Scientist: How does a binder hold a surface that mixes greasy side chains with charged and polar ones? That is the problem at this site on a HicA family addiction module toxin from the Parcubacteria group, where the strands offer lysines and isoleucines, and a helix offers leucines beside serine and aspartate.

The target is: MPRFGRKVFSGEETVKILVKHFGFETVKTKGSHVKCRKEVDGRRITTIVPQHKELAPGTFLSALDLAEVTKEKFLIVANKKRK

The starting nanobody is: QVQLQESGGGLVQAGGSLRLSCAASGSISRLNVMGWYRQAPGKEREFVAGITYDGSTKYADSVKGRFTISRDNAKNTVYLQMNSLKPEDTAVYYCAVIAPGVFESGYGDDDFVAYWGQGTQVTVSS

Structure prediction before any mutation:
């Protein structure tokens, strides 16, 4: 696992990856925030992603935690599919 | 899956006090904010109070000085102490998990709450 790695994601990139690879849809955009939601077996999973050019690490991790997506799985997908 | 369970609601006379509790279970990050919203009959749900893991708080103007939010991180529980209750405080009170960016901006719109509890009724009689 490359240590570095250390890519800082934008809100736009984070939403795009969640939508494209983790089954989310955008359900509302207001000001500088996007609400994303997916349905799994009748349950709704919701996250909220600020649309900053660079997400602070805590904000990024919070968005993934709410999405029930581990940082490890997110990074595997993000690094693998940037072509 | 995050689950939020409120308790402590009930009927109280004006001037009285109630303490609400909200226990969170499931995978909830320390990075998220917990708080309370309320909805009175015929009105939109509104922000009441929120608290970060580290103890920073915000309150709606209508409750400042009367309500106090606190949390017990060991129990994953937040509390809302409601003093000097008025009939206007009658509502269903909802526990909520709020994204940090929304909370820090002071944006109290309920459209940007990630998870809701089921609600507990508070009724203040005159």
């Amino acid at each position: 696992m490359p240590r570095f790695g250390r890519k800082v994601f934008s809100g736009e990139e984070t939403v795009k990856i969640l939508v494209k690879h983790f089954g989310f849809e955008t359900v509302k955009t207001k000001g500088s925030h996007v609400k994303c939601r997916k349905e799994v077996d009748g349950r709704r999973i919701t996250t909220i992603v600020p649309q900053h050019k660079e997400l602070a690490p805590g904000t990024f991790l919070s968005a993934l935690d709410l999405a029930e997506v581990t940082k490890e799985k997110f990074l595997i997908v993000a690094n693998k599919k940037r072509k | 899956q995050v689950q939020l369970q409120e308790s402590g609601g009930g009927l109280v006379q004006a001037g009285g006090s109630l303490r609400l509790s909200c226990a969170a279970s499931g995978s909830i990050s320390r990075l998220n904010v917990m708080g309370w919203y309320r909805q009175a009959p015929g009105k939109e749900r509104e922000f009441v109070a929120g608290i970060t893991y580290d103890g920073s708080t915000k309150y709606a103007d209508s409750v400042k000085g009367r309500f106090t939010i606190s949390r017990d991180n060991a129990k994953n529980t937040v509390y809302l102490q409601m003093n000097s209750l008025k009939p206007e405080d009658t509502a269903v009170y909802y526990c909520a998990v709020i994204a940090p960016g929304v909370f820090e901006s002071g944006y109290g719109d309920d459209d940007f709450v990630a998870y809701w509890g089921q609600g507990t009724q508070v009724t203040v009689s005159s």

Colleague: It has to cover the hydrocarbon without leaving buried polar groups unpaired. All structures and binding outcomes here are computational estimates, and none has been measured. Numbering runs sequentially along each chain, without an antibody scheme. Mutations are always in the binder, and each candidate is compared with the incumbent, the best design so far.

Scientist: What does Y115H do, in CDR3?

Colleague: It is predicted to make no real difference. Neither the starting design nor this candidate settles into a credible complex, so there are no contacts to compare, and the start remains the incumbent.

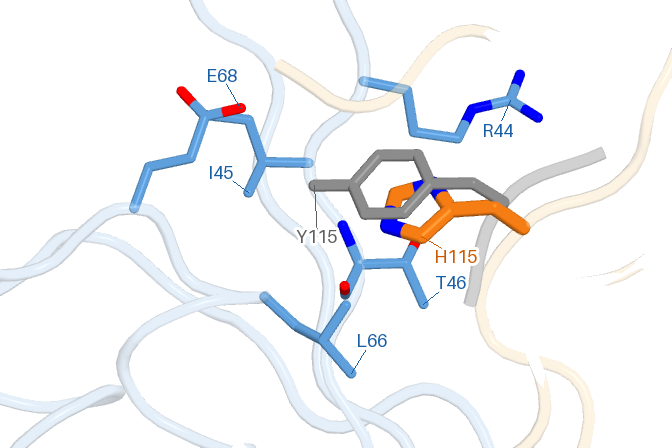
Y115H near target T46 and L66, with the old side chain gray, the new one orange and target residues blue. The close-ups each come from a single predicted structure, whose polar contacts are dashed; only those that persist from model to model count as bonds in the text.

Scientist: And N32L/F112M, in CDR1 and CDR3?

Colleague: The pair is about level by the score, and is not kept. The binder still has no reliable placement on the target.

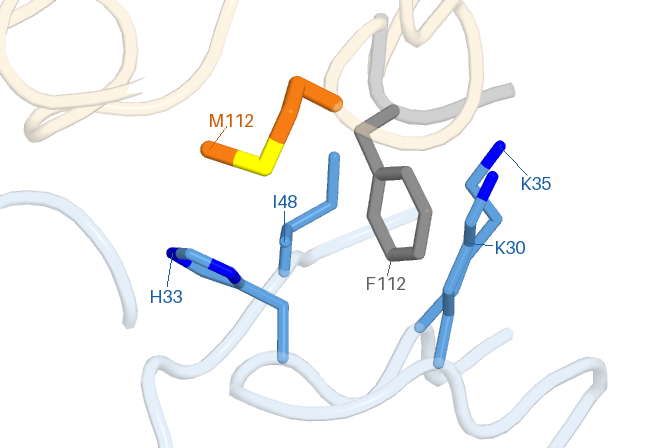
F112M near target K30, H33, K35 and I48.

Scientist: What about L31Y/P100L, in the same loops?

Colleague: This candidate is more likely to bind, by the model, and becomes the incumbent. A defined complex appears. Binder Y31 lies against G58, L61 and S62 on the target helix, L100 rests on G58, and both hydrogen-bond to S62 through backbone atoms. Glycine leaves an open patch that large side chains can cover, and replacing proline frees a backbone NH. Either could matter, but the mutations arrive together, so neither takes the credit alone.

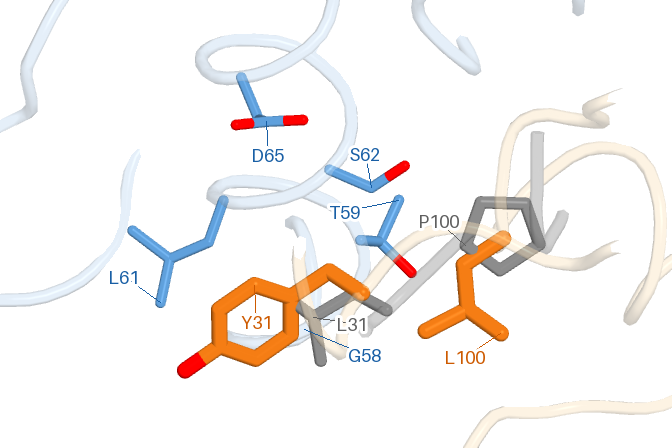
L31Y/P100L near target G58, L61 and S62.

Scientist: What happens with G101A in CDR3?

Colleague: It is predicted to be harmless, though no improvement, so glycine stays. G101 only grazes target H33, P50 and T59, while alanine sits against P50. There seems to be room for a methyl group.

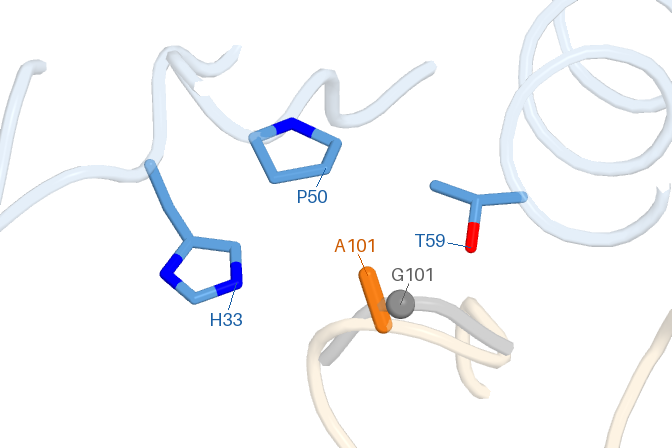
G101A near target H33, P50 and T59.

Scientist: How does S29P/Y31S/G101R fare?

Colleague: It is inferior by the score. In the incumbent, binder S29 touches target D65 and Y31 covers the helix, but the candidate has no dependable pose. Stiffening CDR1, removing its aromatic ring or crowding position 101 could each be responsible.

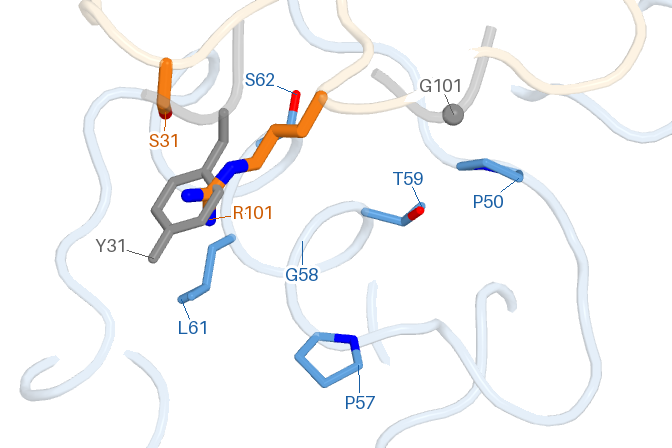
Y31S and G101R, overlaid on the earlier pose, near target P50, G58, L61 and S62.

Scientist: What about A114L, toward the end of CDR3?

Colleague: That is predicted to destabilize the complex. Binder A114 nestles against target L66, and with leucine the model cannot place the binder with confidence. Alanine probably already fills the space available, so a hydrophobic neighbor does not necessarily invite a bigger side chain.

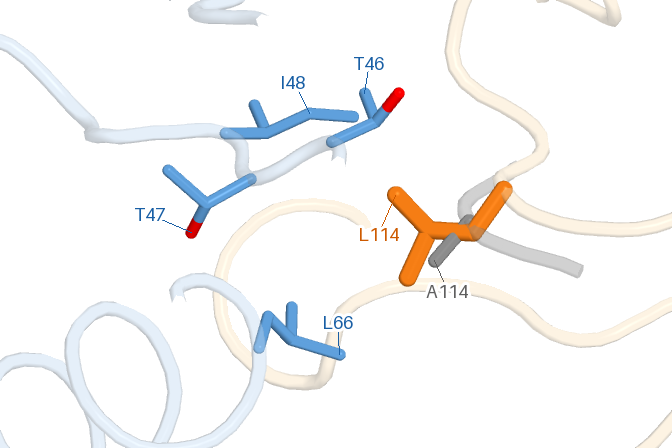
A114L near target T46, I48 and L66.

Scientist: And E104P/S105T, in the middle of that loop?

Colleague: The pair is far less likely to bind, by the model. Binder E104 brushes target T59 and S105 hydrogen-bonds to target H33, but after the change no clear pose remains. Threonine keeps the hydroxyl, so I suspect the loop's shape suffers, since proline and a branched side chain both restrict the backbone.

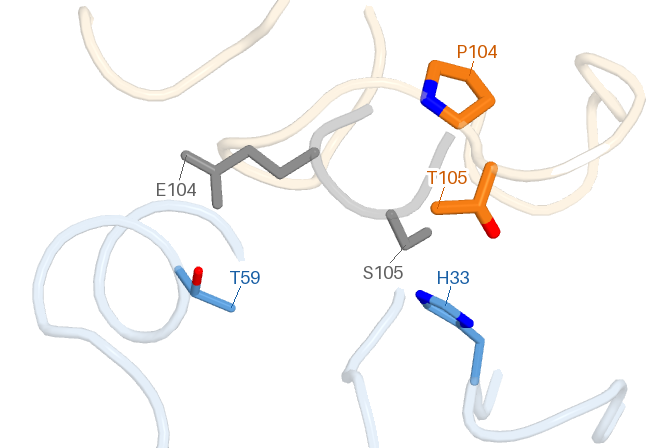
E104P/S105T, overlaid on the earlier pose, near target H33 and T59.

Scientist: What does G101R do by itself?

Colleague: It is predicted to be harmful. Glycine's light contact with target H33, P50 and T59 gives way to an uncertain placement of the whole binder. A spot that accepts alanine apparently cannot accommodate a long, charged side chain, which may also account for the earlier triple mutant.

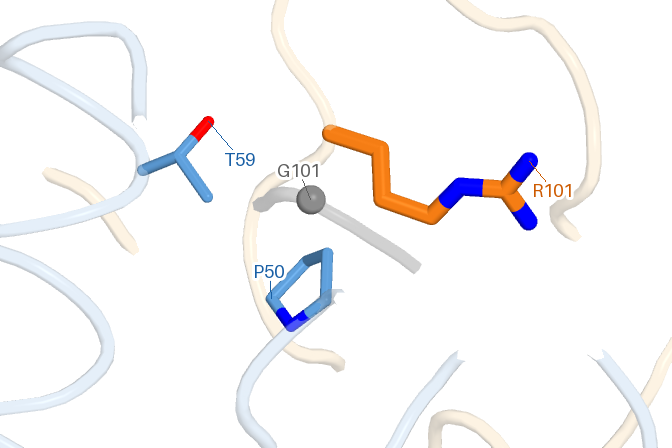
G101R near target P50 and T59.

Scientist: How about S29N/L100I/G101I?

Colleague: By the score, it is inferior to the incumbent. The binder loses its defined pose, including S29 against target D65 and L100 against G58 and S62. Adjacent isoleucines put branching close to the CDR3 backbone, which may crowd the helix, though their effect cannot be separated from that of S29N.

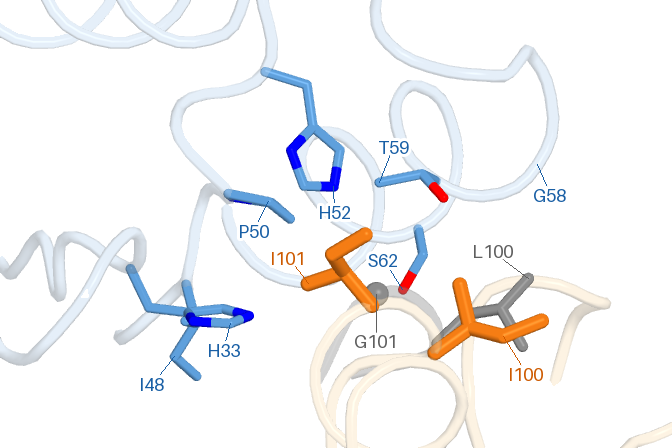
L100I and G101I, overlaid on the earlier pose, near target P50, G58, T59 and S62.

Scientist: And N32L alone, on the present incumbent?

Colleague: It is predicted to stabilize the complex and is carried forward. Binder N32 only skims target S62, D65 and L66, whereas leucine makes a nonpolar contact with L66. Elsewhere, binder Q1 gains a backbone hydrogen bond with target E68, and binder A99 loses contact with I48. The same mutation made no difference alongside F112M, perhaps because there was then no settled interface to improve.

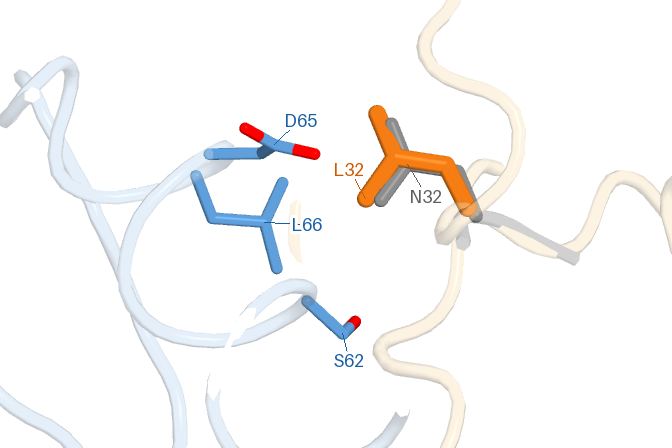
N32L near target S62, D65 and L66.

Scientist: What comes of G101N/Y115M?

Colleague: The prediction is that it destabilizes the complex severely. Binder Y115 had been lying against target L66, and the candidate has no trustworthy pose. Asparagine may crowd position 101, and methionine lacks tyrosine's flat ring, but the blame cannot be divided.

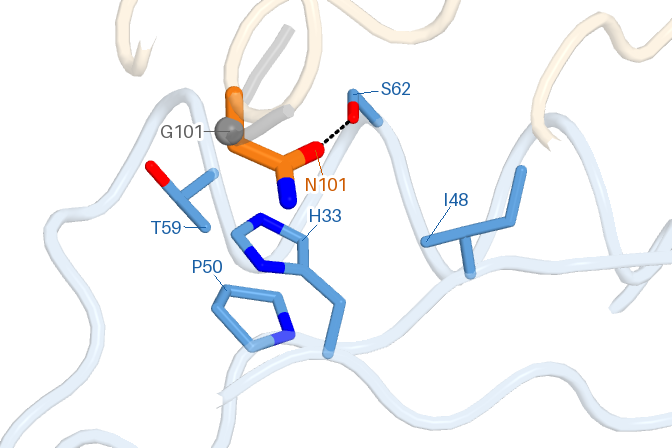
G101N near target H33, P50 and T59.

Scientist: What about S29F/L32N/E104D?

Colleague: It is about as likely to bind as the incumbent, by the model, and is not adopted. Binder F29 gives up serine's hydrogen bond to target D65, and D104 no longer reaches T59. The restored N32, however, hydrogen-bonds to S62 and D65 while still touching L66. Binder S27 also bonds to D65, and Y115 to the backbone of target T46, while the Q1 bond and binder Y107's contact with H33 go. The gains and losses seem to cancel.

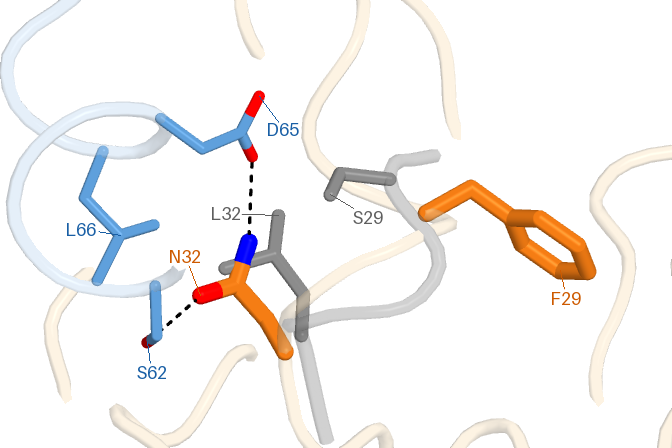
S29F and L32N near target S62, D65 and L66.

Scientist: And S29Y/G101S/V102I?

Colleague: That combination is predicted to be harmful. Binder Y29 still touches target D65 but loses the hydrogen bond, and binder Y107 leaves target H33. Yet S101 bonds to H33 and meets P50, and I102 covers H33 and I48 just as valine does. The contacts do not clearly explain the decline.

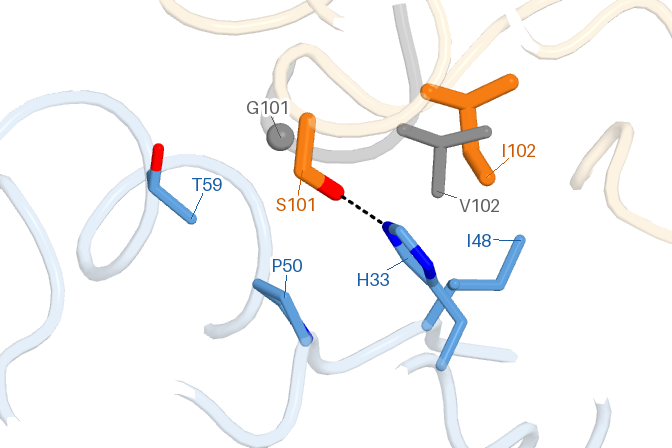
G101S and V102I near target H33, I48 and P50.

Scientist: How does L32N/M34I/F112L compare?

Colleague: It is superior by the score and takes over as incumbent. Binder N32 again bonds to target S62 and D65 while touching L66, and Y115 bonds to the T46 backbone. Binder L112 keeps phenylalanine's contacts with target K30 and H33 but drops K35 and I48. Position 34 has no lasting target contact before or after. Asparagine now engages the helix better than it did before N32L, so its value seems to depend on its surroundings, though no single mutation can claim this gain.

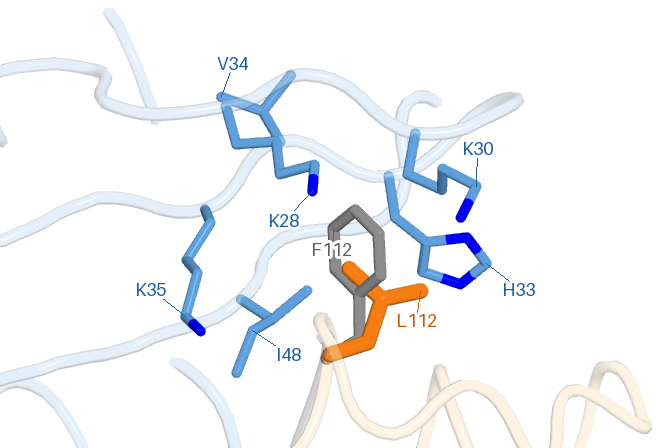
F112L near target K30, H33, K35 and I48.

Scientist: What does A99G do in CDR3?

Colleague: It makes binding less likely, by the model. Here binder A99 touches target I48, whereas glycine only skirts S62 and L66, and binder Y107 slips off H33. Removing the methyl group probably leaves a gap and loosens the loop.

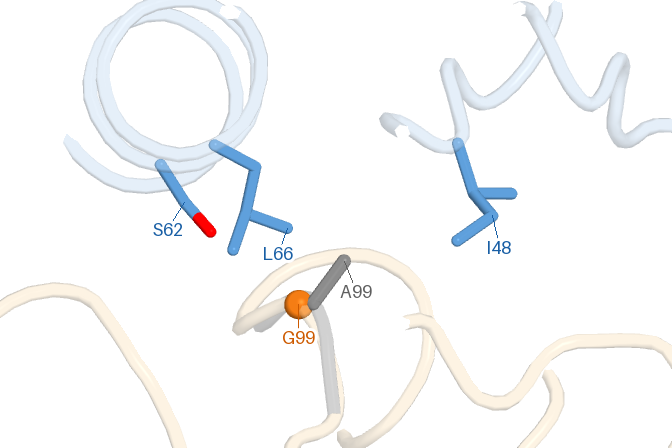
A99G near target I48, S62 and L66.

Scientist: And S29F/G108F?

Colleague: These are predicted to be helpful, and both are kept. Binder F29 trades a hydrogen bond to target D65 for a glancing touch, and position 108 makes no persistent contact with either side chain. Binder Y107 moves from target H33 to K30, which binder D111 now also lies against. The benefit may be indirect, through the shape of CDR3, as the new rings' own contacts do not explain it.

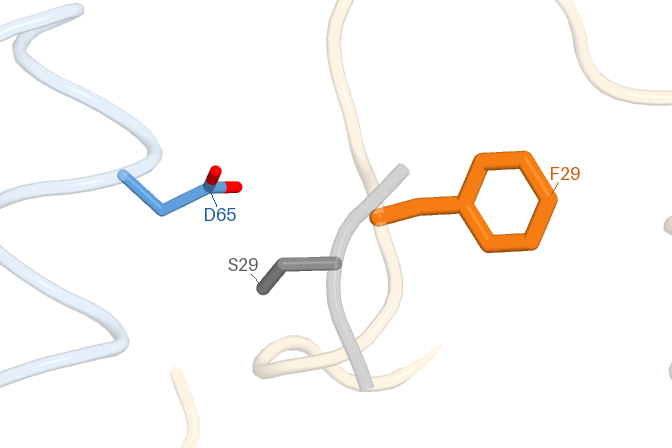
S29F near target D65.

Scientist: What about A99R?

Colleague: It is predicted to be very harmful. Alanine sits lightly among target I48, S62 and L66, and with arginine no convincing complex forms. A bulky charge probably cannot fit this largely nonpolar recess. With glycine also inferior, alanine looks well matched to the space.

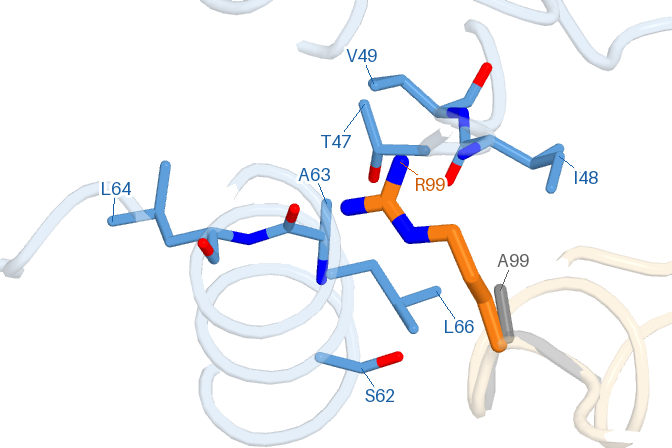
A99R, overlaid on the earlier pose, near target I48, S62 and L66.

Scientist: Which design comes out best overall?

Colleague: The one carrying S29F/L31Y/M34I/P100L/G108F/F112L, with position 32 back at asparagine. By the model it is far more likely to bind than the start, and its interface is predicted with confidence.

Its sequence is: QVQLQESGGGLVQAGGSLRLSCAASGSIFRYNVIGWYRQAPGKEREFVAGITYDGSTKYADSVKGRFTISRDNAKNTVYLQMNSLKPEDTAVYYCAVIALGVFESGYFDDDLVAYWGQGTQVTVSS

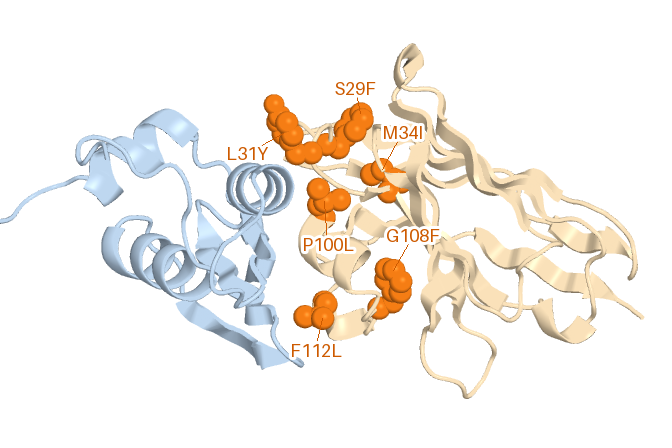
The final complex, with the target pale blue, the binder pale orange and side chains that differ from the start as orange spheres.

Scientist: So what does this target want from a binder?

Colleague: On the helix, the predictions favor broad side chains beside a polar anchor. Binder Y31 covers target L61, S62 and D65, L100 covers G58, N32 hydrogen-bonds to S62 and D65, and E104 bonds to T59. Leucine also serves at 32, depending on context. Binder A114 and Y115 flank target L66.

On the strands, the favored design pairs acids with lysines, with binder D109 forming a salt bridge to target K30, and D111 to K28 and K30. Binder V102, Y107 and L112 supply hydrophobic contact across target I48, H33 and K30. Backbone hydrogen bonds tie binder D111 and V113 to target K35, and Y115 bonds to the T46 backbone.

The predictions also favor keeping small residues small, with alanine at binder positions 99 and 114 and glycine or alanine at 101. They argue against arginine at 99 or 101, glycine at 99, leucine at 114, and the proline and threonine pair at 104 and 105.